The target was the RteC protein from Dyadobacter.

Target sequence: MKSSSFFIEKANEYIAEIDRLTASYIPASSVREKPGHQELSDEISDLKLKIKLLFFEFEHGHLFVEKVTRASPGNGNINQVNDHLLVIFRRYLNLFIEHLQLYRE

Starting minibinder sequence: SEEEIREEFERRLRELYRRYREELREVMEEMEERREQSGMSPRSHEFIKTLVRDFMEDEYEVYVEAIREEERERLEELRQ

The two are predicted to dock like this:
Amino acid sequence: MKSSSFFIEKANEYIAEIDRLTASYIPASSVREKPGHQELSDEISDLKLKIKLLFFEFEHGHLFVEKVTRASPGNGNINQVNDHLLVIFRRYLNLFIEHLQLYRE
Amino acid sequence: SEEEIREEFERRLRELYRRYREELREVMEEMEERREQSGMSPRSHEFIKTLVRDFMEDEYEVYVEAIREEERERLEELRQ
């Protein structure tokens, strides 16, 4: 069984990756430039999987390996989606860390 | 036509909602099924269930908004 420190460390690792992605792609692309937006979407999908697996491991105490269903939810504006997802990922990782810090055992 | 655009986007939104509800149900059922095996306190179990549910809902809403924005753009083009 993994400790609260393990989960906090991994969550902070993923937050650092989110911050790197945000600095690399979104602020520099305040215009509607296309280069790299698909690559960013792929990195975001991988990060989403990592975050979901982290939350599942916390609940079950074991790493859960599932086939990733890479269902694209639709067409929408990809830059808008990427930006909003990074904000959401960061928010939920911080909520997770906050809980673990309050109830650390 | 405007009707055709609205019907297209309604179909896309309905399919997105169906997929979201199916995935949410599967995840919540899995988390509940494992409740007794986890050894987790009731407080922590309810926390993580709520966290995951809210995470999935916020993600779904990002895609809904993106599809709605695309619909508005298509309708604005037609109305010119």

All structures and effects on binding here are computed best guesses, not measurements.

## Variant 1

M31L/R34N/F55V/E69M was predicted to make the binder looser than the starting design. Binder Val55 kept target Phe89 and Tyr92 but lost Ile51 and Ile88, which the larger phenylalanine had reached. That loss may have outweighed new packing by binder Leu31 on target Phe56 and binder Met69 on target Gln80. The starting sequence remained the working design.

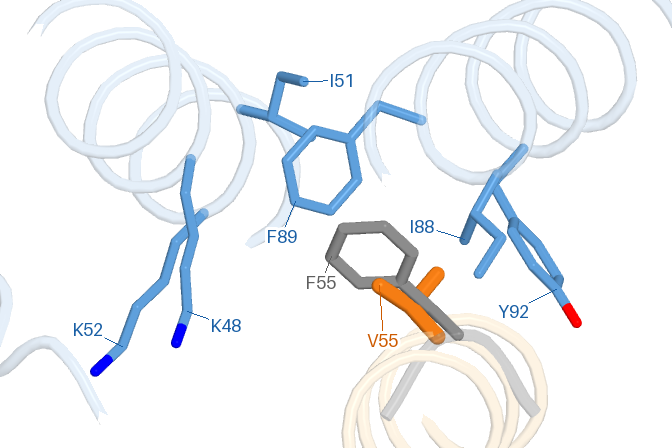
F55V near target Ile51, Ile88, Phe89 and Tyr92, with the old side chain gray, the new one orange and target residues blue. In every panel, a dashed line is a polar contact in that particular model; the discussion ignores those that don't recur across predictions.

## Variant 2

Introducing R35A/S44Q gave far looser predicted binding. Binder position 44 traded a hydrogen bond to target His99 for one to Glu105, and binder Val27 came off target Phe56. Binder Arg35 had no stable contact to lose, so the contacts hardly explained a drop this large.

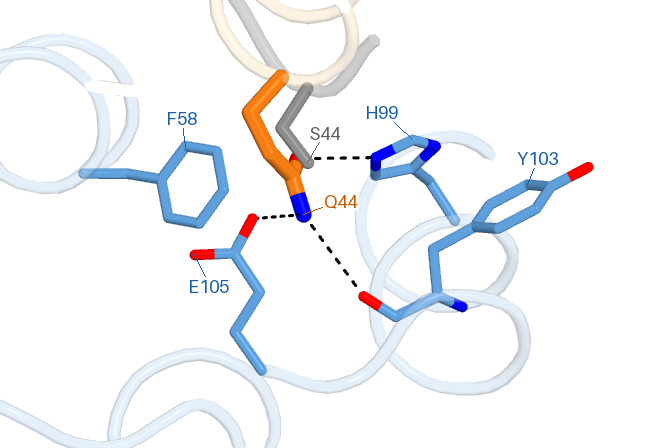
S44Q beside target Phe58, His99, Tyr103 and Glu105.

## Variant 3

Modelled binding by the V27D/R34G variant surpassed that of the working design. Binder Asp27 still lay against target Phe56 and added a salt bridge to Lys52, while binder Glu23 gained one to target Lys48. Binder Gly34 only grazed the target. Pairing acids with these lysines plausibly helped, although neither swap was tested alone. Both were carried forward.

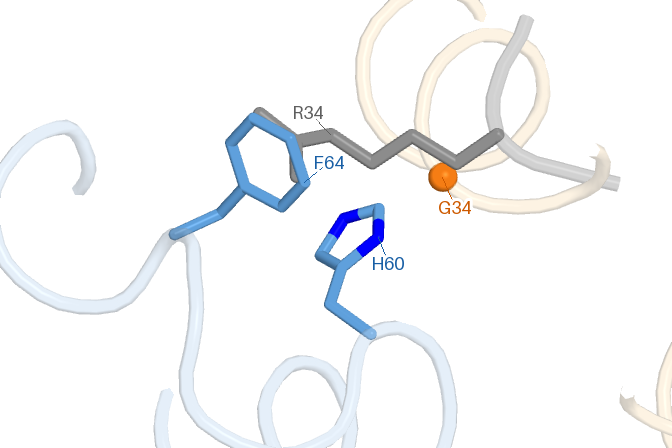
R34G beside target His60 and Phe64.

## Variant 4

M31F/S44D left the binder, by prediction, neither tighter nor looser than the working design. Binder Phe31 met target Phe56 and Glu59, as methionine had. Binder Asp44 gained a hydrogen bond to target His99 and contact with Phe58, perhaps offset by packing lost at binder His45 and Val62. Neither swap was kept.

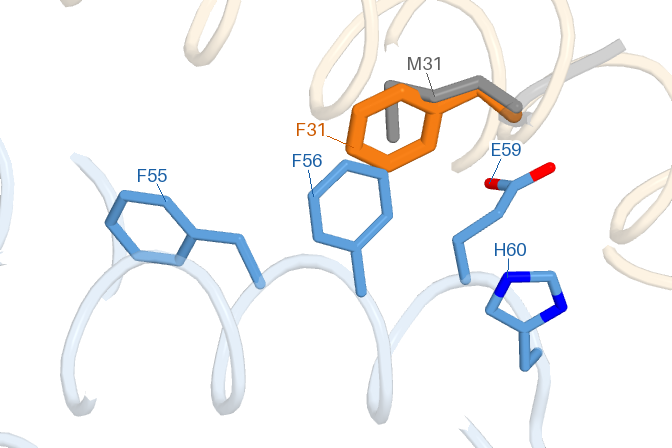
M31F among target Phe55, Phe56, Glu59 and His60.

## Variant 5

With F47L/F55V introduced, computed binding was looser. Binder Leu47 kept target His99 but lost Phe96, and binder Val55 held only target Phe89 and Tyr92, giving up Lys48, Ile51, Lys52 and Ile88. Binder Ile48 and Leu51 also parted from target Phe55. The smaller side chains probably left this hydrophobic surface underfilled.

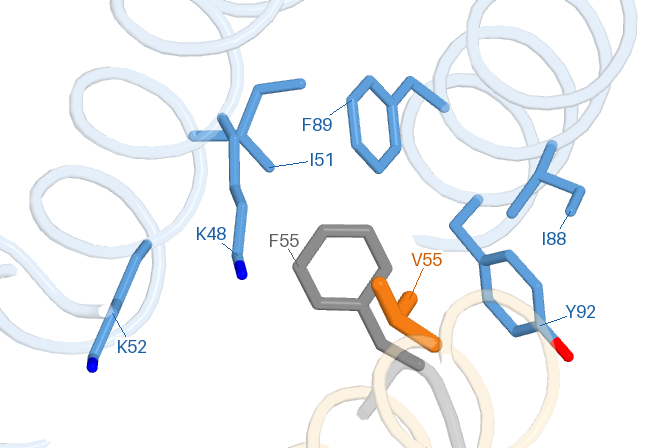
F55V facing target Lys48, Ile51, Lys52, Ile88, Phe89 and Tyr92.

## Variant 6

Predicted binding by the F55Y/A66S variant trailed that of the working design. Binder Tyr55 stayed on target Ile88, Phe89 and Tyr92 but left Lys48, Ile51 and Lys52, and binder Glu23 lost its bridge to target Lys48. The added hydroxyl may have suited this largely nonpolar site poorly. Binder position 66 made only glancing contacts before and after.

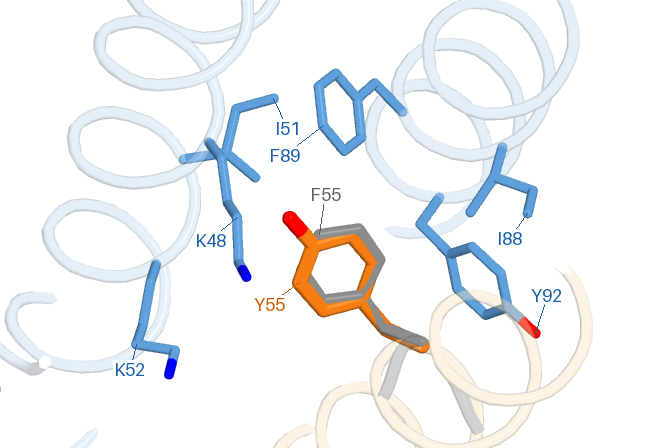
F55Y near target Lys48, Ile51, Ile88, Phe89 and Tyr92.

## Variant 7

R12H/E23Q/D27P/A66F was expected to make a far looser binder than the working design. Without acids at binder positions 23 and 27, their salt bridges to target Lys48 and Lys52 vanished, and proline may also have strained the first helix. Binder Phe66 gained packing against target Asn77, Gln80 and Val81, evidently too little to compensate.

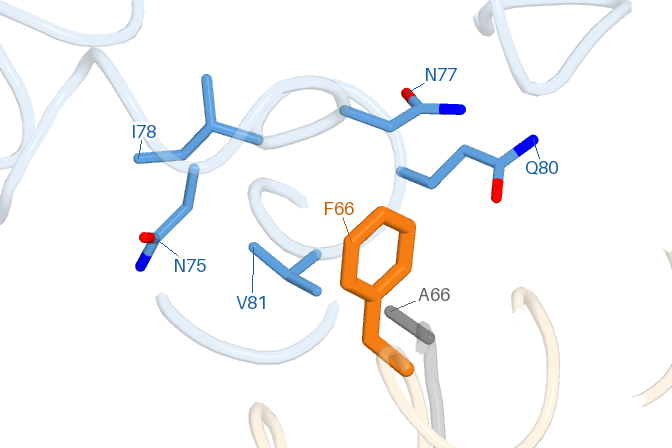
A66F beside target Asn77, Ile78, Gln80 and Val81.

## Variant 8

Introducing R43L/F47E loosened the modelled binding. Binder Arg43 had rested on target Tyr103, and binder Phe47 on target Phe96 and His99. Neither replacement found a lasting partner, and the binder sat differently on the target. Burying a charge against aromatic rings is costly, which may explain the move.

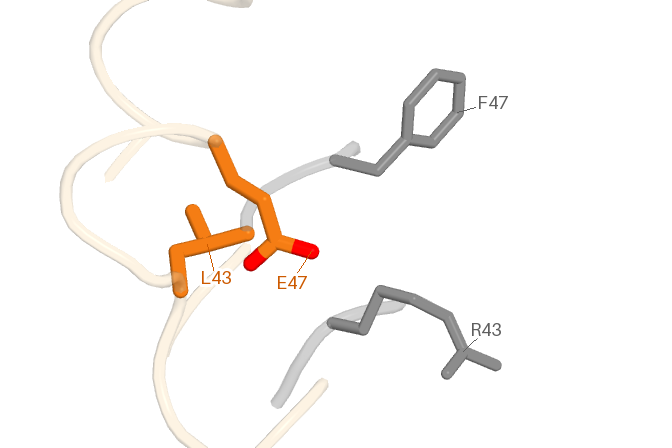
F47E and R43L, with the old binder laid onto the new pose and no target residue close enough to draw.

## Variant 9

Computed binding by the E26D/R35F/S44E/Y63M variant resembled that of the working design. Binder Glu44 gained a hydrogen bond to target His99, and binder Phe35 a backbone hydrogen bond with target Glu59. However, the shorter binder Asp26 lost a salt bridge to target Arg70, and binder Met63 exchanged tyrosine's contacts with target Asn75, Gly76, Val81 and Leu85 for Ile78. Gains and losses apparently cancelled, and the variant was set aside.

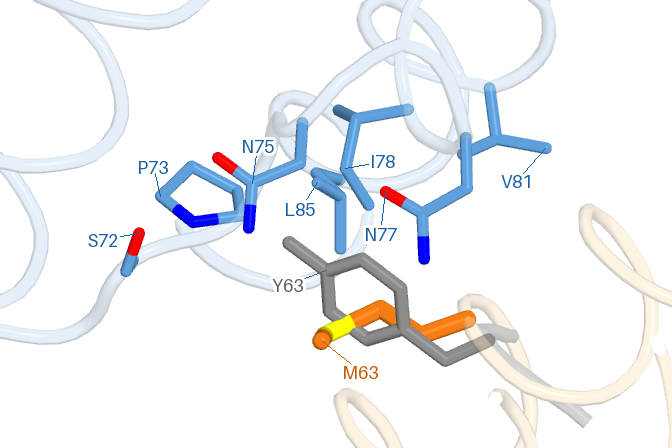
Y63M among target Asn75, Ile78, Val81 and Leu85.

## Variant 10

H45S/F55Y made the binder looser than the working design in the prediction. Binder Ser45 preserved the hydrogen bond to target Glu59 but not histidine's packing against it. Binder Tyr55 again lost target Lys48, Ile51 and Lys52, adding to the suspicion that tyrosine fitted poorly.

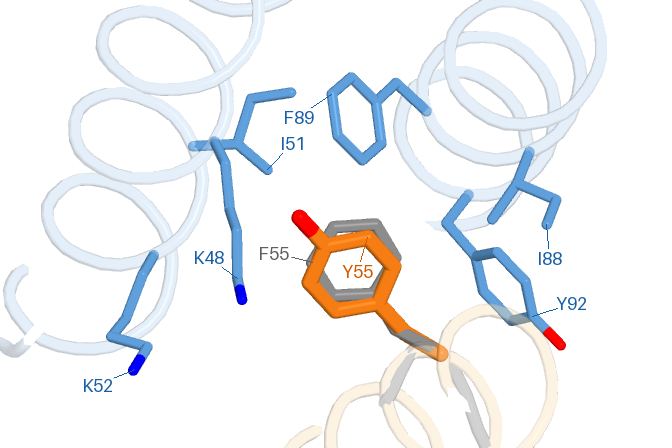
F55Y facing target Lys48, Ile51, Lys52, Ile88, Phe89 and Tyr92.

## Variant 11

Once D27M/E30D/M31N/F55L was introduced, predicted binding weakened. Binder Met27 could not form aspartate's salt bridge to target Lys52, binder Asp30 lost a backbone hydrogen bond with target His60, and binder Asn31 left target Phe56 and Glu59. Binder Leu55 reached target Phe55 but gave up contacts including Ile51 and Ile88. Any of these losses could have contributed.

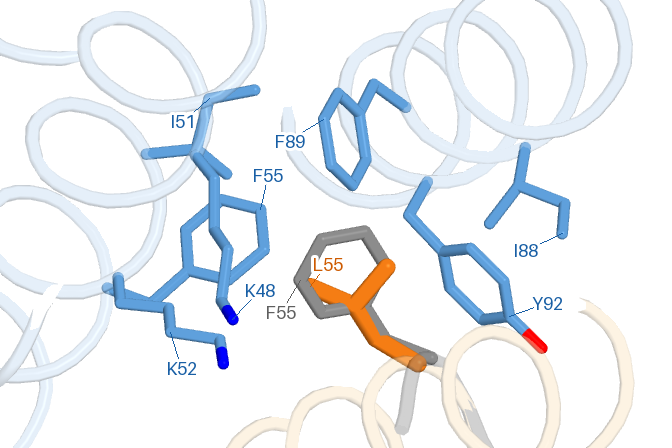
F55L near target Ile51, Phe55, Ile88, Phe89 and Tyr92.

## Variant 12

Modelled binding by the E30Q/F55M/M56L/V62A variant surpassed that of the working design. Binder Met55 let go of target Lys48, Lys52 and Ile88, but retained Ile51, Phe89 and Tyr92 and added target Phe55. Its flexible, nonpolar chain may have followed this surface more closely than a rigid ring.

Binder Gln30 traded a backbone hydrogen bond with target His60 for packing on Phe56, and binder Glu77 gained a salt bridge to target Arg32. Binder Leu56 only brushed target Lys48, while binder Ala62 kept just target His84. No single swap could be credited, and all four entered the working design.

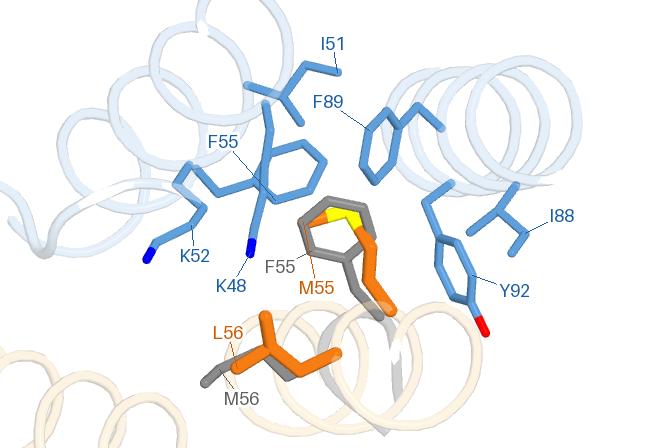
F55M and M56L near target Lys48, Ile51, Phe55, Phe89 and Tyr92.

## Variant 13

L16V/E23R/F47Y/E59Q was predicted to make the binder far looser than the working design. The variant could not be placed reliably, so its contacts were unknown. Binder Glu23 and Glu59 had both paired with target Lys48, and Glu23 also with Lys52. Reversing one charge and removing the other plausibly undid that attraction.

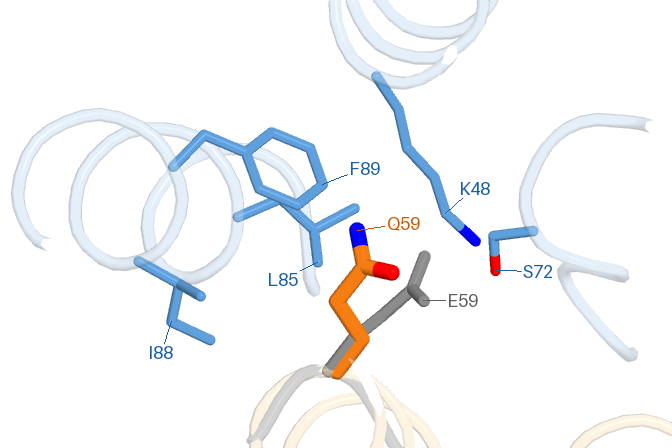
E59Q near target Lys48, Leu85 and Ile88, with the variant laid onto the earlier design's pose.

## Variant 14

Introducing S44Q/D54G left computed binding steady. Binder Gly54 lost aspartate's packing on target Tyr92 but kept the backbone hydrogen bond, suggesting that this side chain mattered little. Binder Gln44 only skimmed target Phe58 and His99, and its tolerance here argued against blaming it alone for variant 2. The working design was unchanged.

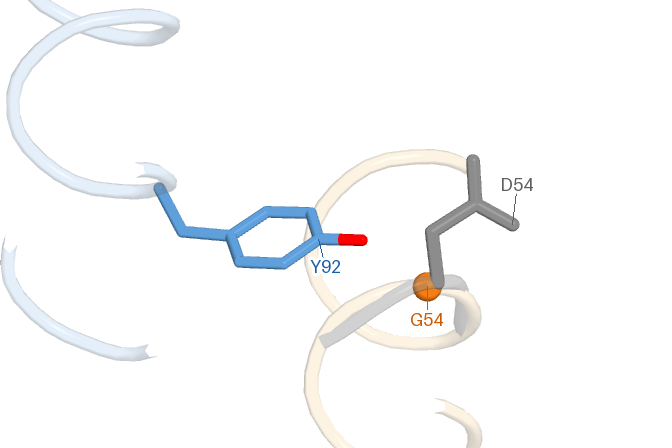
D54G beside target Tyr92.

## Variant 15

Predicted binding by the E23Q/D54R/Y63N/R74Q variant fell far behind that of the working design. Binder Gln23 lost the bridges to target Lys48 and Lys52, binder Arg54 lost target Tyr92, and binder Asn63 gave up tyrosine's packing on target Gly74, Val81 and Leu85. The whole binder shifted, so some losses may have been indirect.

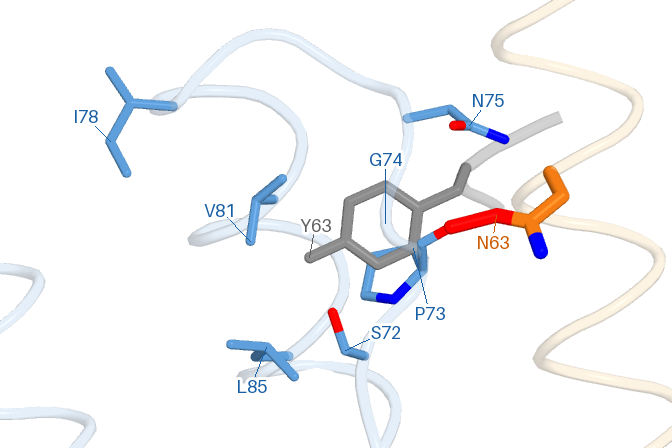
Y63N near target Pro73, Gly74, Val81 and Leu85.

## Variant 16

Q30E/G34R was expected to make the binder neither tighter nor looser than the working design. Binder Arg34 settled against target His60 and Phe64, where glycine had offered little. This perhaps balanced binder Glu30 leaving target Phe56 and binder Glu77 losing its bridge to target Arg32. The swaps were not adopted.

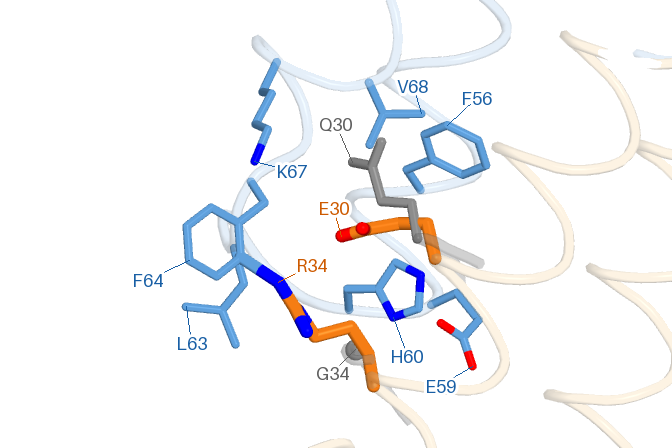
Q30E and G34R near target Phe56, His60 and Phe64.

## The final design

The best design overall was variant 12, carrying V27D/E30Q/R34G/F55M/M56L/V62A. It was predicted to bind more tightly than the start, with a confidently modelled interface.

Final sequence: SEEEIREEFERRLRELYRRYREELREDMEQMEEGREQSGMSPRSHEFIKTLVRDMLEDEYEAYVEAIREEERERLEELRQ

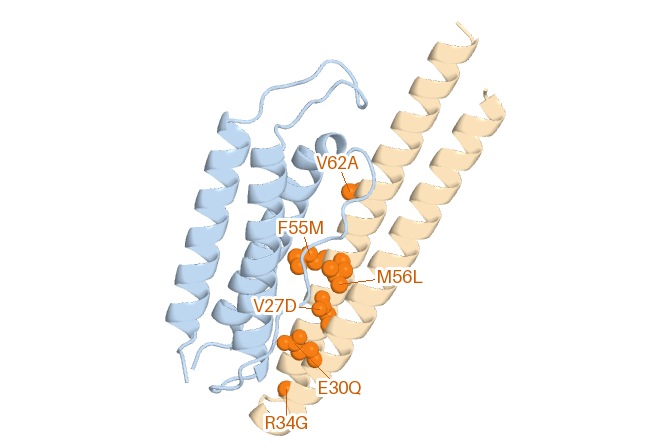
The final complex, with the target pale blue, the binder pale orange and side chains that differ from the start as orange spheres.

## What the predictions favored

The predictions favored nonpolar side chains along the binder's second helix. Binder Phe47, Ile48, Leu51, Val52 and Met55 together covered target Phe55, Phe89, Tyr92 and Phe96, although positions 48, 51 and 52 were never varied. At binder position 55, methionine and phenylalanine both reached target Ile51. Valine, leucine and tyrosine did not, and appeared only in variants with looser predicted binding, always alongside other swaps.

Beside this core, the predictions favored acids at binder positions 23, 27 and 59, facing target Lys48 and Lys52. Binder Asp58 paired with target Arg91, and binder His45 hydrogen-bonded to target Glu59, while binder position 44 accepted several polar residues.

The clearest thing to avoid was losing the acids opposite the lysines, since every variant that replaced binder Glu23 was predicted to bind far more loosely. Proline in the first helix and a smaller or charged residue at binder position 47 also looked unfavorable, though none of these swaps was tested alone.